Nanobody replacements against ribosomal protein L7AE

The target is LSU ribosomal protein L7AE from Eubacteriaceae.

Target sequence: MLDELKAGIVVVGTRQTVKTVKANEARLVYLAKDADGHITDEVESACKNNNVEIIYVDSMEDLGQACGIERKTAAAALLKE

Starting nanobody (VHH): QVQLVESGGGVVQAGGSLRLSCAASGSTSNIDRMAWYRQAPGNVRRLVAAIHTGDGATNYEDSVRGRFTISRDNAENTVSLQMNSLKPEDTAIYYCNVRQSFNGGNTIKLSWGQGTQVTVSS

Predicted complex (target, then binder):
């Protein structure tokens, strides 16, 4: 399981992640396992409807650290080339 | 894009010291954070230390606090990790990471080095 973000351009945050997925601009999505259920449901639904892979990260703190954000981060999207 | 070149890894006995260095080149605008991560066999890559380019604020994993020091060198696009009092559990591949930030932080670009092995023998 990959707990670090891949190289590339990443949009950070649940709102930005869902928007990017729906615009068909996400190559993949990182989702924290300990995010609130409303967040995980929204992100998972968007990714399923748009055939976008989800890589789960153990916690919002881990995902934040991987993005270099000192705050907990529930979701992020790696952009397509 | 940004190219990252790590150096300074090697084999050292417990209690010893190493200094890792990472030079960033290429399209280096908007770098707002430089960091070291490490990955031990069978484990995920985890943050060791980070430094922010604006205010110089640092963050350390608890297990290295007081032993490791992250700093930026004279070139500003070079980050170093001074590792003192090394322990066998510090054995890992150490990766340099650089973050560029756009749109008020809503969009980031992450770049990774190739990694440098650090082995601490007991």
């Amino acid at each position: 399981m990959l707990d670090e973000l891949k190289a590339g351009i990443v949009v950070v945050g649940t709102r930005q992640t869902v928007k990017t997925v729906k615009a068909n601009e996400a190559r993949l999505v990182y989702l924290a396992k300990d995010a609130d259920g409303h967040i995980t449901d929204e992100v998972e639904s968007a990714c399923k409807n748009n055939n976008v892979e989800i890589i789960y990260v153990d916690s919002m703190e881990d995902l934040g650290q991987a993005c270099g954000i000192e705050r907990k981060t529930a979701a992020a999207a790696l952009l397509k080339e | 894009q940004v190219q990252l070149v790590e150096s300074g890894g090697g084999v050292v006995q417990a209690g010893g010291s190493l200094r890792l260095s990472c030079a960033a080149s290429g399209s280096t605008s908007n770098i707002d954070r430089m960091a070291w991560y490490r990955q031990a066999p069978g484990n995920v890559r985890r943050l060791v230390a980070a430094i922010h380019t604006g205010d110089g604020a640092t963050n350390y994993e608890d297990s290295v606090r007081g032993r490791f020091t992250i700093s930026r060198d004279n070139a500003e696009n070079t980050v170093s990790l001074q590792m003192n009092s090394l322990k066998p559990e510090d054995t890992a591949i150490y990766y340099c990471n650089v973050r560029q930030s756009f749109n008020g932080g809503n969009t980031i670009k992450l770049s990774w080095g190739q990694g440098t092995q650090v082995t601490v023998s007991s």

All the structures and outcomes here are computed predictions, and none has been checked at the bench.

The first mutant is R99F, in the nanobody's CDR3 (numbering runs sequentially along each chain). The starting design, our initial baseline, has no reliable pose on the target, so Arg99 has no known partners. The replacement is predicted to be damaging. It trades a positive charge for an aromatic ring, but the mutant cannot be placed reliably either, so no contact explains the loss.

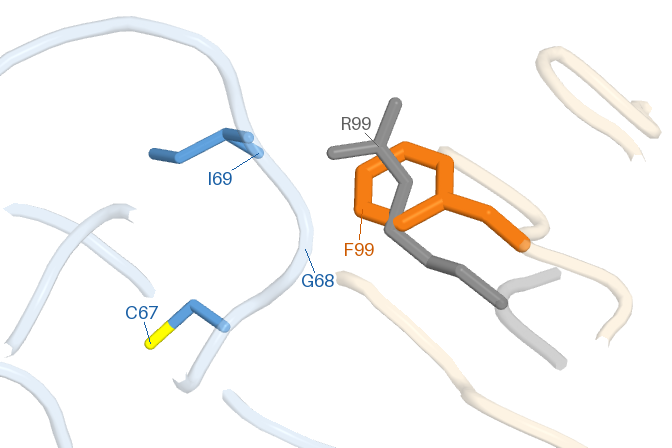
R99F beside target residues Cys67, Gly68 and Ile69, with the old side chain in gray, the new one in orange and the target's residues in blue. Dashes in these pictures mark polar contacts in a single prediction; the discussion ignores those that don't recur across predictions.

L110E puts a carboxylate in place of CDR3's hydrophobic Leu110, whose contacts are likewise undefined. This is predicted to weaken binding. The pose stays uncertain, leaving it open whether the added charge is responsible.

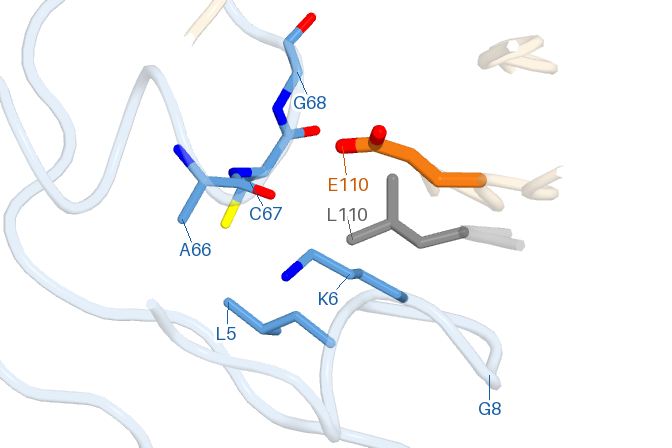
L110E with target residues Leu5, Lys6, Gly8, Ala66, Cys67 and Gly68.

N106S, T107I and L110A come together, shortening two CDR3 side chains and making another more hydrophobic. None of the old residues has an established partner. The modelled interface deteriorates. No dependable contacts emerge, and the blame cannot be assigned to any one replacement.

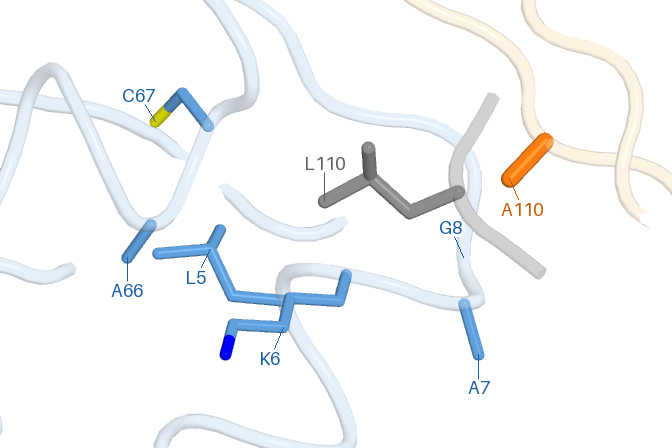
L110A with target residues Leu5 through Gly8, Ala66 and Cys67.

I108S exchanges the branched hydrocarbon of CDR3's Ile108, which has no assigned contacts, for a small hydroxyl side chain. Binding is predicted to weaken. Lost hydrophobic surface is a possible cause, though there is no trustworthy pose to check that against.

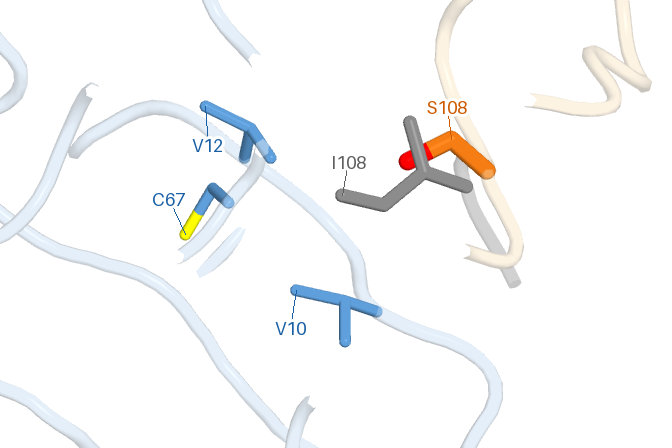
I108S near target residues Val10, Val12 and Cys67.

I108F gives the same unplaced isoleucine a larger, aromatic successor. It is predicted to be damaging, and the nanobody's position remains unresolved. Extra hydrophobic bulk here is evidently not enough to help the starting design.

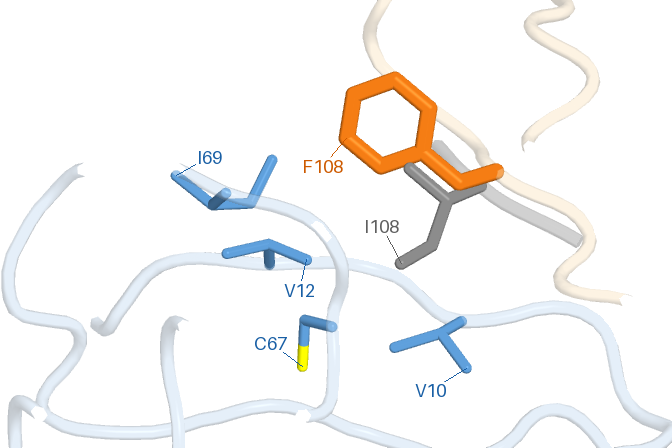
I108F near target residues Val10, Val12, Cys67 and Ile69.

Back at the binder's Leu110, still without defined partners, L110W introduces the largest side chain available. The modelled interface gets worse. An indole might be hard to accommodate, but the placement is too uncertain to identify a clash.

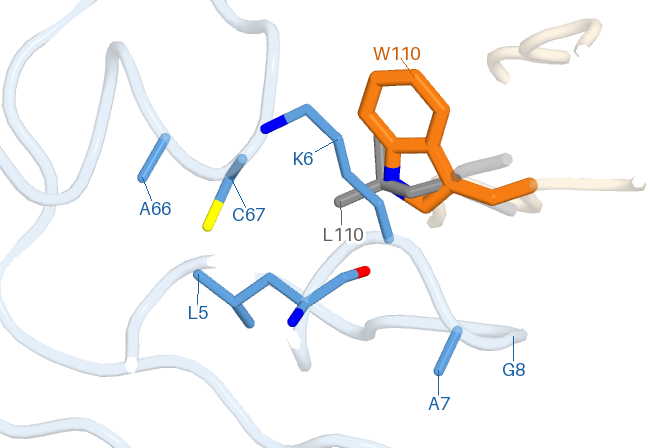
L110W alongside target residues Leu5 through Gly8, Ala66 and Cys67.

I108E puts a negative charge where the binder's Ile108 has no known contacts. The prediction is weaker binding. Glutamate is costly to pull out of water without a polar partner, although with no settled pose that explanation is only a guess.

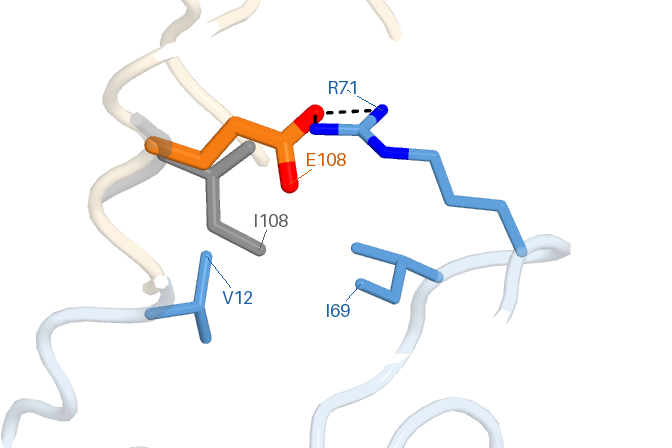
I108E with target residues Val12, Ile69 and Arg71, the old binder laid onto the new pose.

R99E reverses the charge of the binder's Arg99, whose partners are undetermined. The reversal is predicted to be damaging. Glu99 gains no contacts that can be trusted, so the structural reason is unknown.

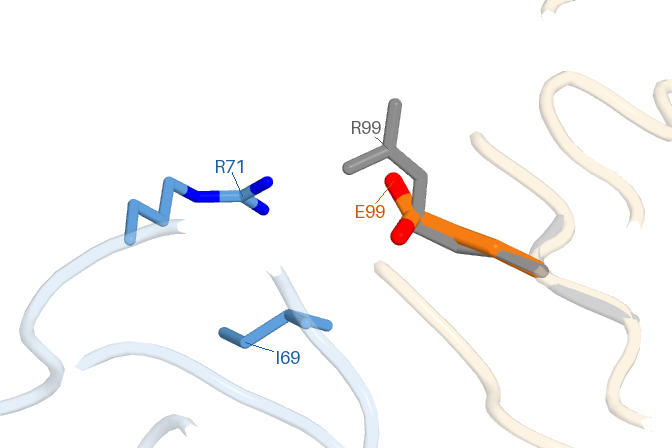
R99E with target residues Ile69 and Arg71, the old binder superimposed on the new pose.

N106Y replaces a small CDR3 amide that has no assigned contacts with a phenol ring. It is predicted to be tolerated, faring about as well as the baseline, and is not carried forward. The model does now show a hydrogen bond between the backbones of binder Tyr106 and target Val12, which lies in a strand. Such a bond needs no particular side chain, and here it brings no clear overall gain.

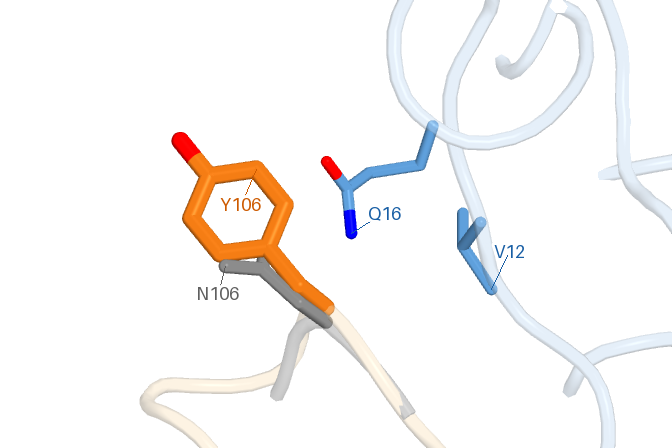
N106Y next to target residues Val12 and Gln16.

R99D, I108A and K109L together remove two positive charges from CDR3, add a negative one and trim the isoleucine. The three original residues have no defined contacts. This combination is predicted to weaken binding. It yields no convincing pose, and the individual effects cannot be separated.

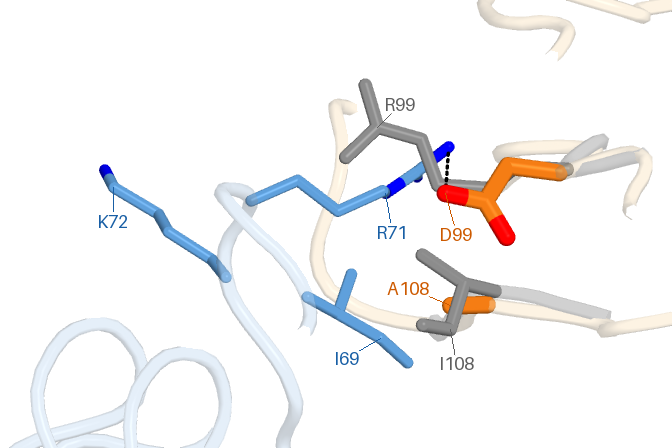
I108A and R99D with target residues Ile69, Arg71 and Lys72, the old binder overlaid on the new pose.

L110N swaps the binder's Leu110, with its unknown surroundings, for a neutral amide of similar size. The modelled interface deteriorates. Asn110 cannot be located against the target with any confidence, so contacts offer no explanation.

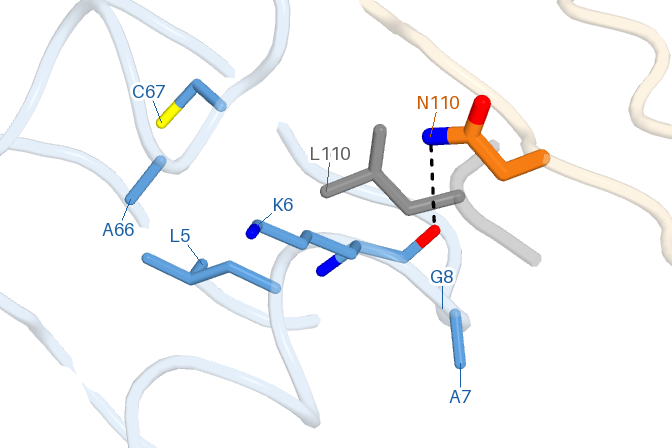
L110N with target residues Leu5 through Gly8, Ala66 and Cys67.

L110Q replaces that same unplaced leucine with an amide one methylene longer than asparagine. This is predicted to be advantageous, and the mutant becomes the baseline. The nanobody now has a defined pose, in which its Gln110 hydrogen-bonds to the backbone of Ala66 in a target helix.

The likely reason is a combination of reach and chemistry. Glutamine can donate a hydrogen bond to a backbone carbonyl, which the side chains of leucine, alanine and charged glutamate cannot. Asparagine has the same amide but may fall short, while tryptophan carries its donor on a bulky, rigid ring.

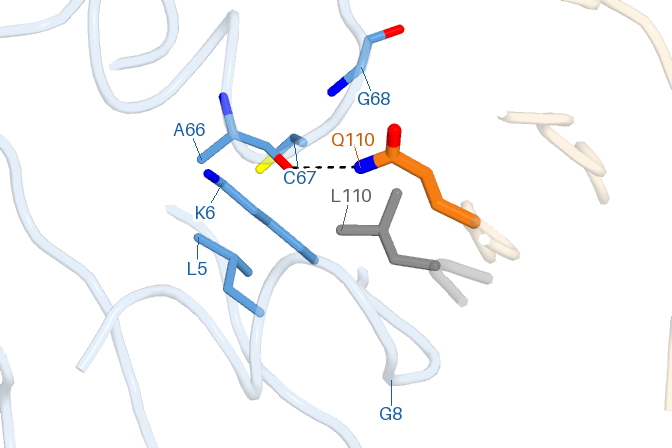
L110Q with target residues Leu5, Lys6, Gly8, Ala66, Cys67 and Gly68.

R99T, N106Y and I108F are made together on top of L110Q. In this baseline, binder Arg99 hydrogen-bonds to the backbone of target Gly68 and forms a salt bridge with target Glu70. Binder Asn106 shares a backbone hydrogen bond with target Val12 and rests against target Gln16, while binder Ile108 pairs backbone to backbone with target Val10. The triple mutant is predicted to strengthen binding, and all three replacements are kept.

Binder Thr99 loses the salt bridge but retains the bond to target Gly68 and sits snugly against that residue. The binder's Tyr106 makes the same contacts as the asparagine did, and its Phe108 keeps the backbone bond while adding packing against target Val12 and Ile69. In CDR1, Arg33 gains a hydrogen bond to the target's Gly68 backbone and leans on the adjacent Ile69 and Glu70.

Plausibly the phenyl ring covers a hydrophobic patch while the shorter threonine lets the target's loop approach CDR1, but no single replacement can take the credit. In the starting design, I108F alone is predicted to be damaging and N106Y neutral, so any benefit from them probably depends on the residues around them.

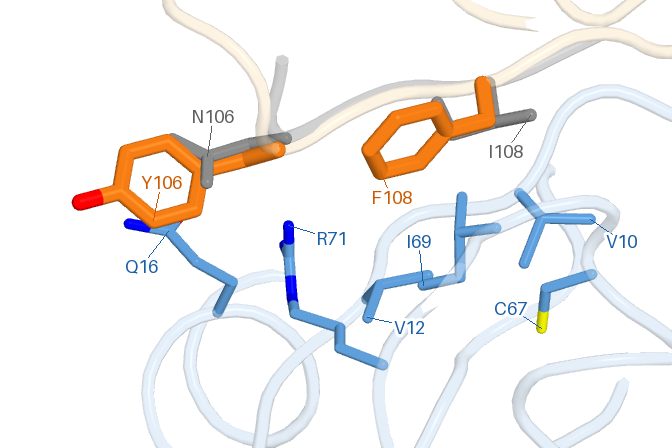
I108F and N106Y among target residues Val10, Val12, Gln16, Cys67, Ile69 and Arg71.

K109Q removes the charge from CDR3's Lys109, which hydrogen-bonds to the backbone of target Ala7. Predicted binding is essentially unchanged, and the baseline keeps its lysine. Gln109 gives up that bond and lies against target Ile9 instead, so one modest contact may simply offset another.

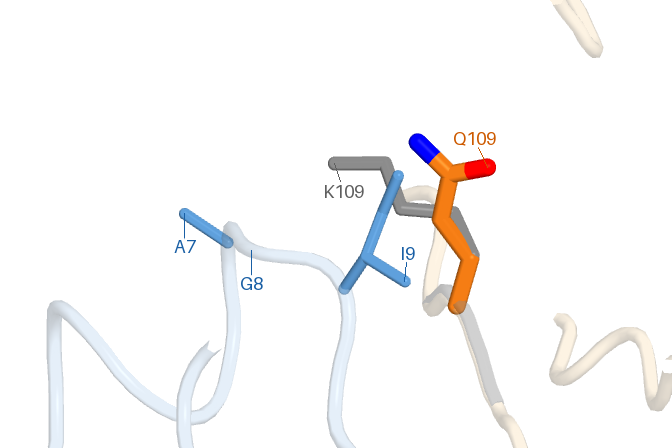
K109Q beside target residues Ala7, Gly8 and Ile9.

H52S shrinks His52 in CDR2, a residue with no persistent target contact. The modelled interface improves, and this mutant becomes the baseline. Ser52 itself only grazes target Glu70. Meanwhile, binder Arg33 exchanges its hydrogen bond to the backbone of target Gly68 for one to target Gln65. The benefit therefore looks indirect: removing the imidazole may give neighbouring side chains room to settle around the target's loop.

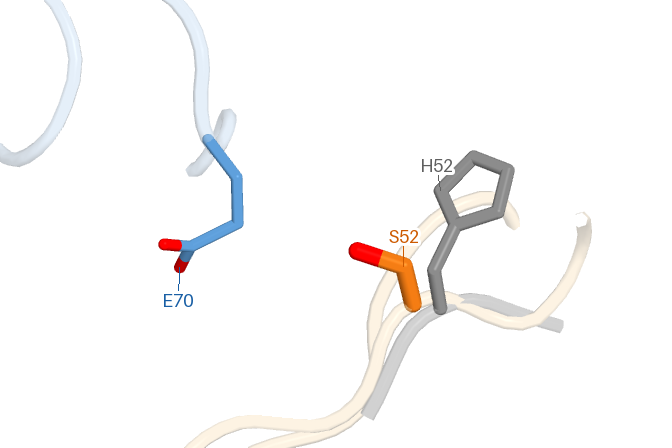
H52S near target residue Glu70.

S29Y puts a large aromatic side chain at CDR1's Ser29, which makes no lasting contact with the target. It is predicted to be tolerated, without a gain, and is not adopted. Tyr29 finds no steady partner either, presumably because this position lies too far from the interface.

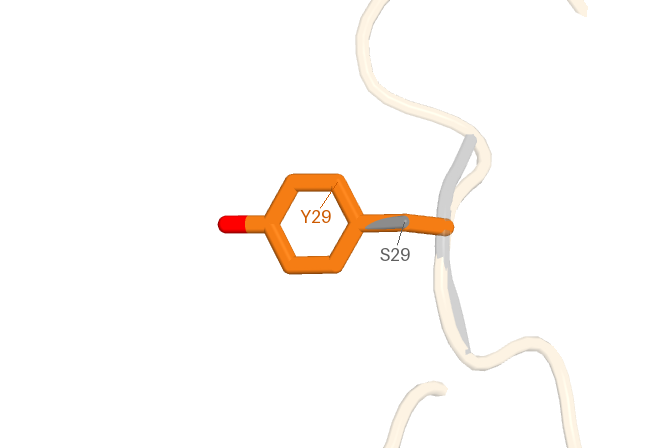
S29Y, with no target residue close enough to be drawn.

The best design overall carries H52S, R99T, N106Y, I108F and L110Q. Its interface is modelled with confidence and is predicted to be far better than that of the starting nanobody.

Final sequence: QVQLVESGGGVVQAGGSLRLSCAASGSTSNIDRMAWYRQAPGNVRRLVAAISTGDGATNYEDSVRGRFTISRDNAENTVSLQMNSLKPEDTAIYYCNVTQSFNGGYTFKQSWGQGTQVTVSS

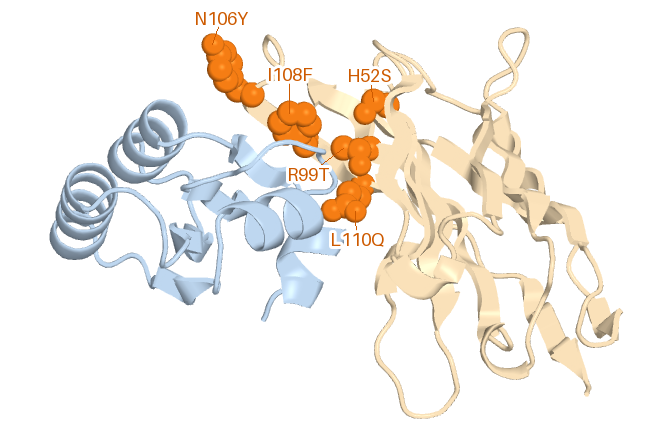
The whole final complex, with the target in pale blue, the binder in pale orange and the side chains that differ from the start as orange spheres.

What the predictions favor against this target is a CDR3 that hydrogen-bonds to exposed backbone and adds close packing around those bonds. Binder positions 106 and 108 run along the target's strand, pairing with its Val12 and Val10 respectively. Phenylalanine at 108 also covers target Val12 and Ile69, though it is favored only in company with the other CDR3 replacements. At 106, asparagine and tyrosine both reach target Gln16, so the ring is not shown to be necessary.

The clearest side-chain preference is glutamine at binder position 110, a neutral donor with enough reach. In the final model it bonds to the backbone of target Ala66 and Cys67 and nestles among target Lys6, Cys67 and Gly68. Other binder donors follow the same pattern: Thr99, Lys109 and framework Trp112 bond to the target's backbone at Gly68, Ala7 and Lys6 respectively, with the tryptophan also lying against that lysine.

Outside CDR3, the models favor positive and polar partners for the target's acidic Glu70. Binder Arg33 supplies a salt bridge to it, stretches along the target's Gly68 to Glu70 loop and bonds to target Gln65. In CDR2, Asn59 adds a hydrogen bond to the same glutamate, and a small serine is preferred over histidine at 52.

On the binder, the predictions argue against glutamate, asparagine or tryptophan at 110, serine or glutamate at 108, and phenylalanine or glutamate at 99. Those warnings all come from the starting design, with its uncertain pose, and may not transfer to every background. Little is expected from K109Q or S29Y.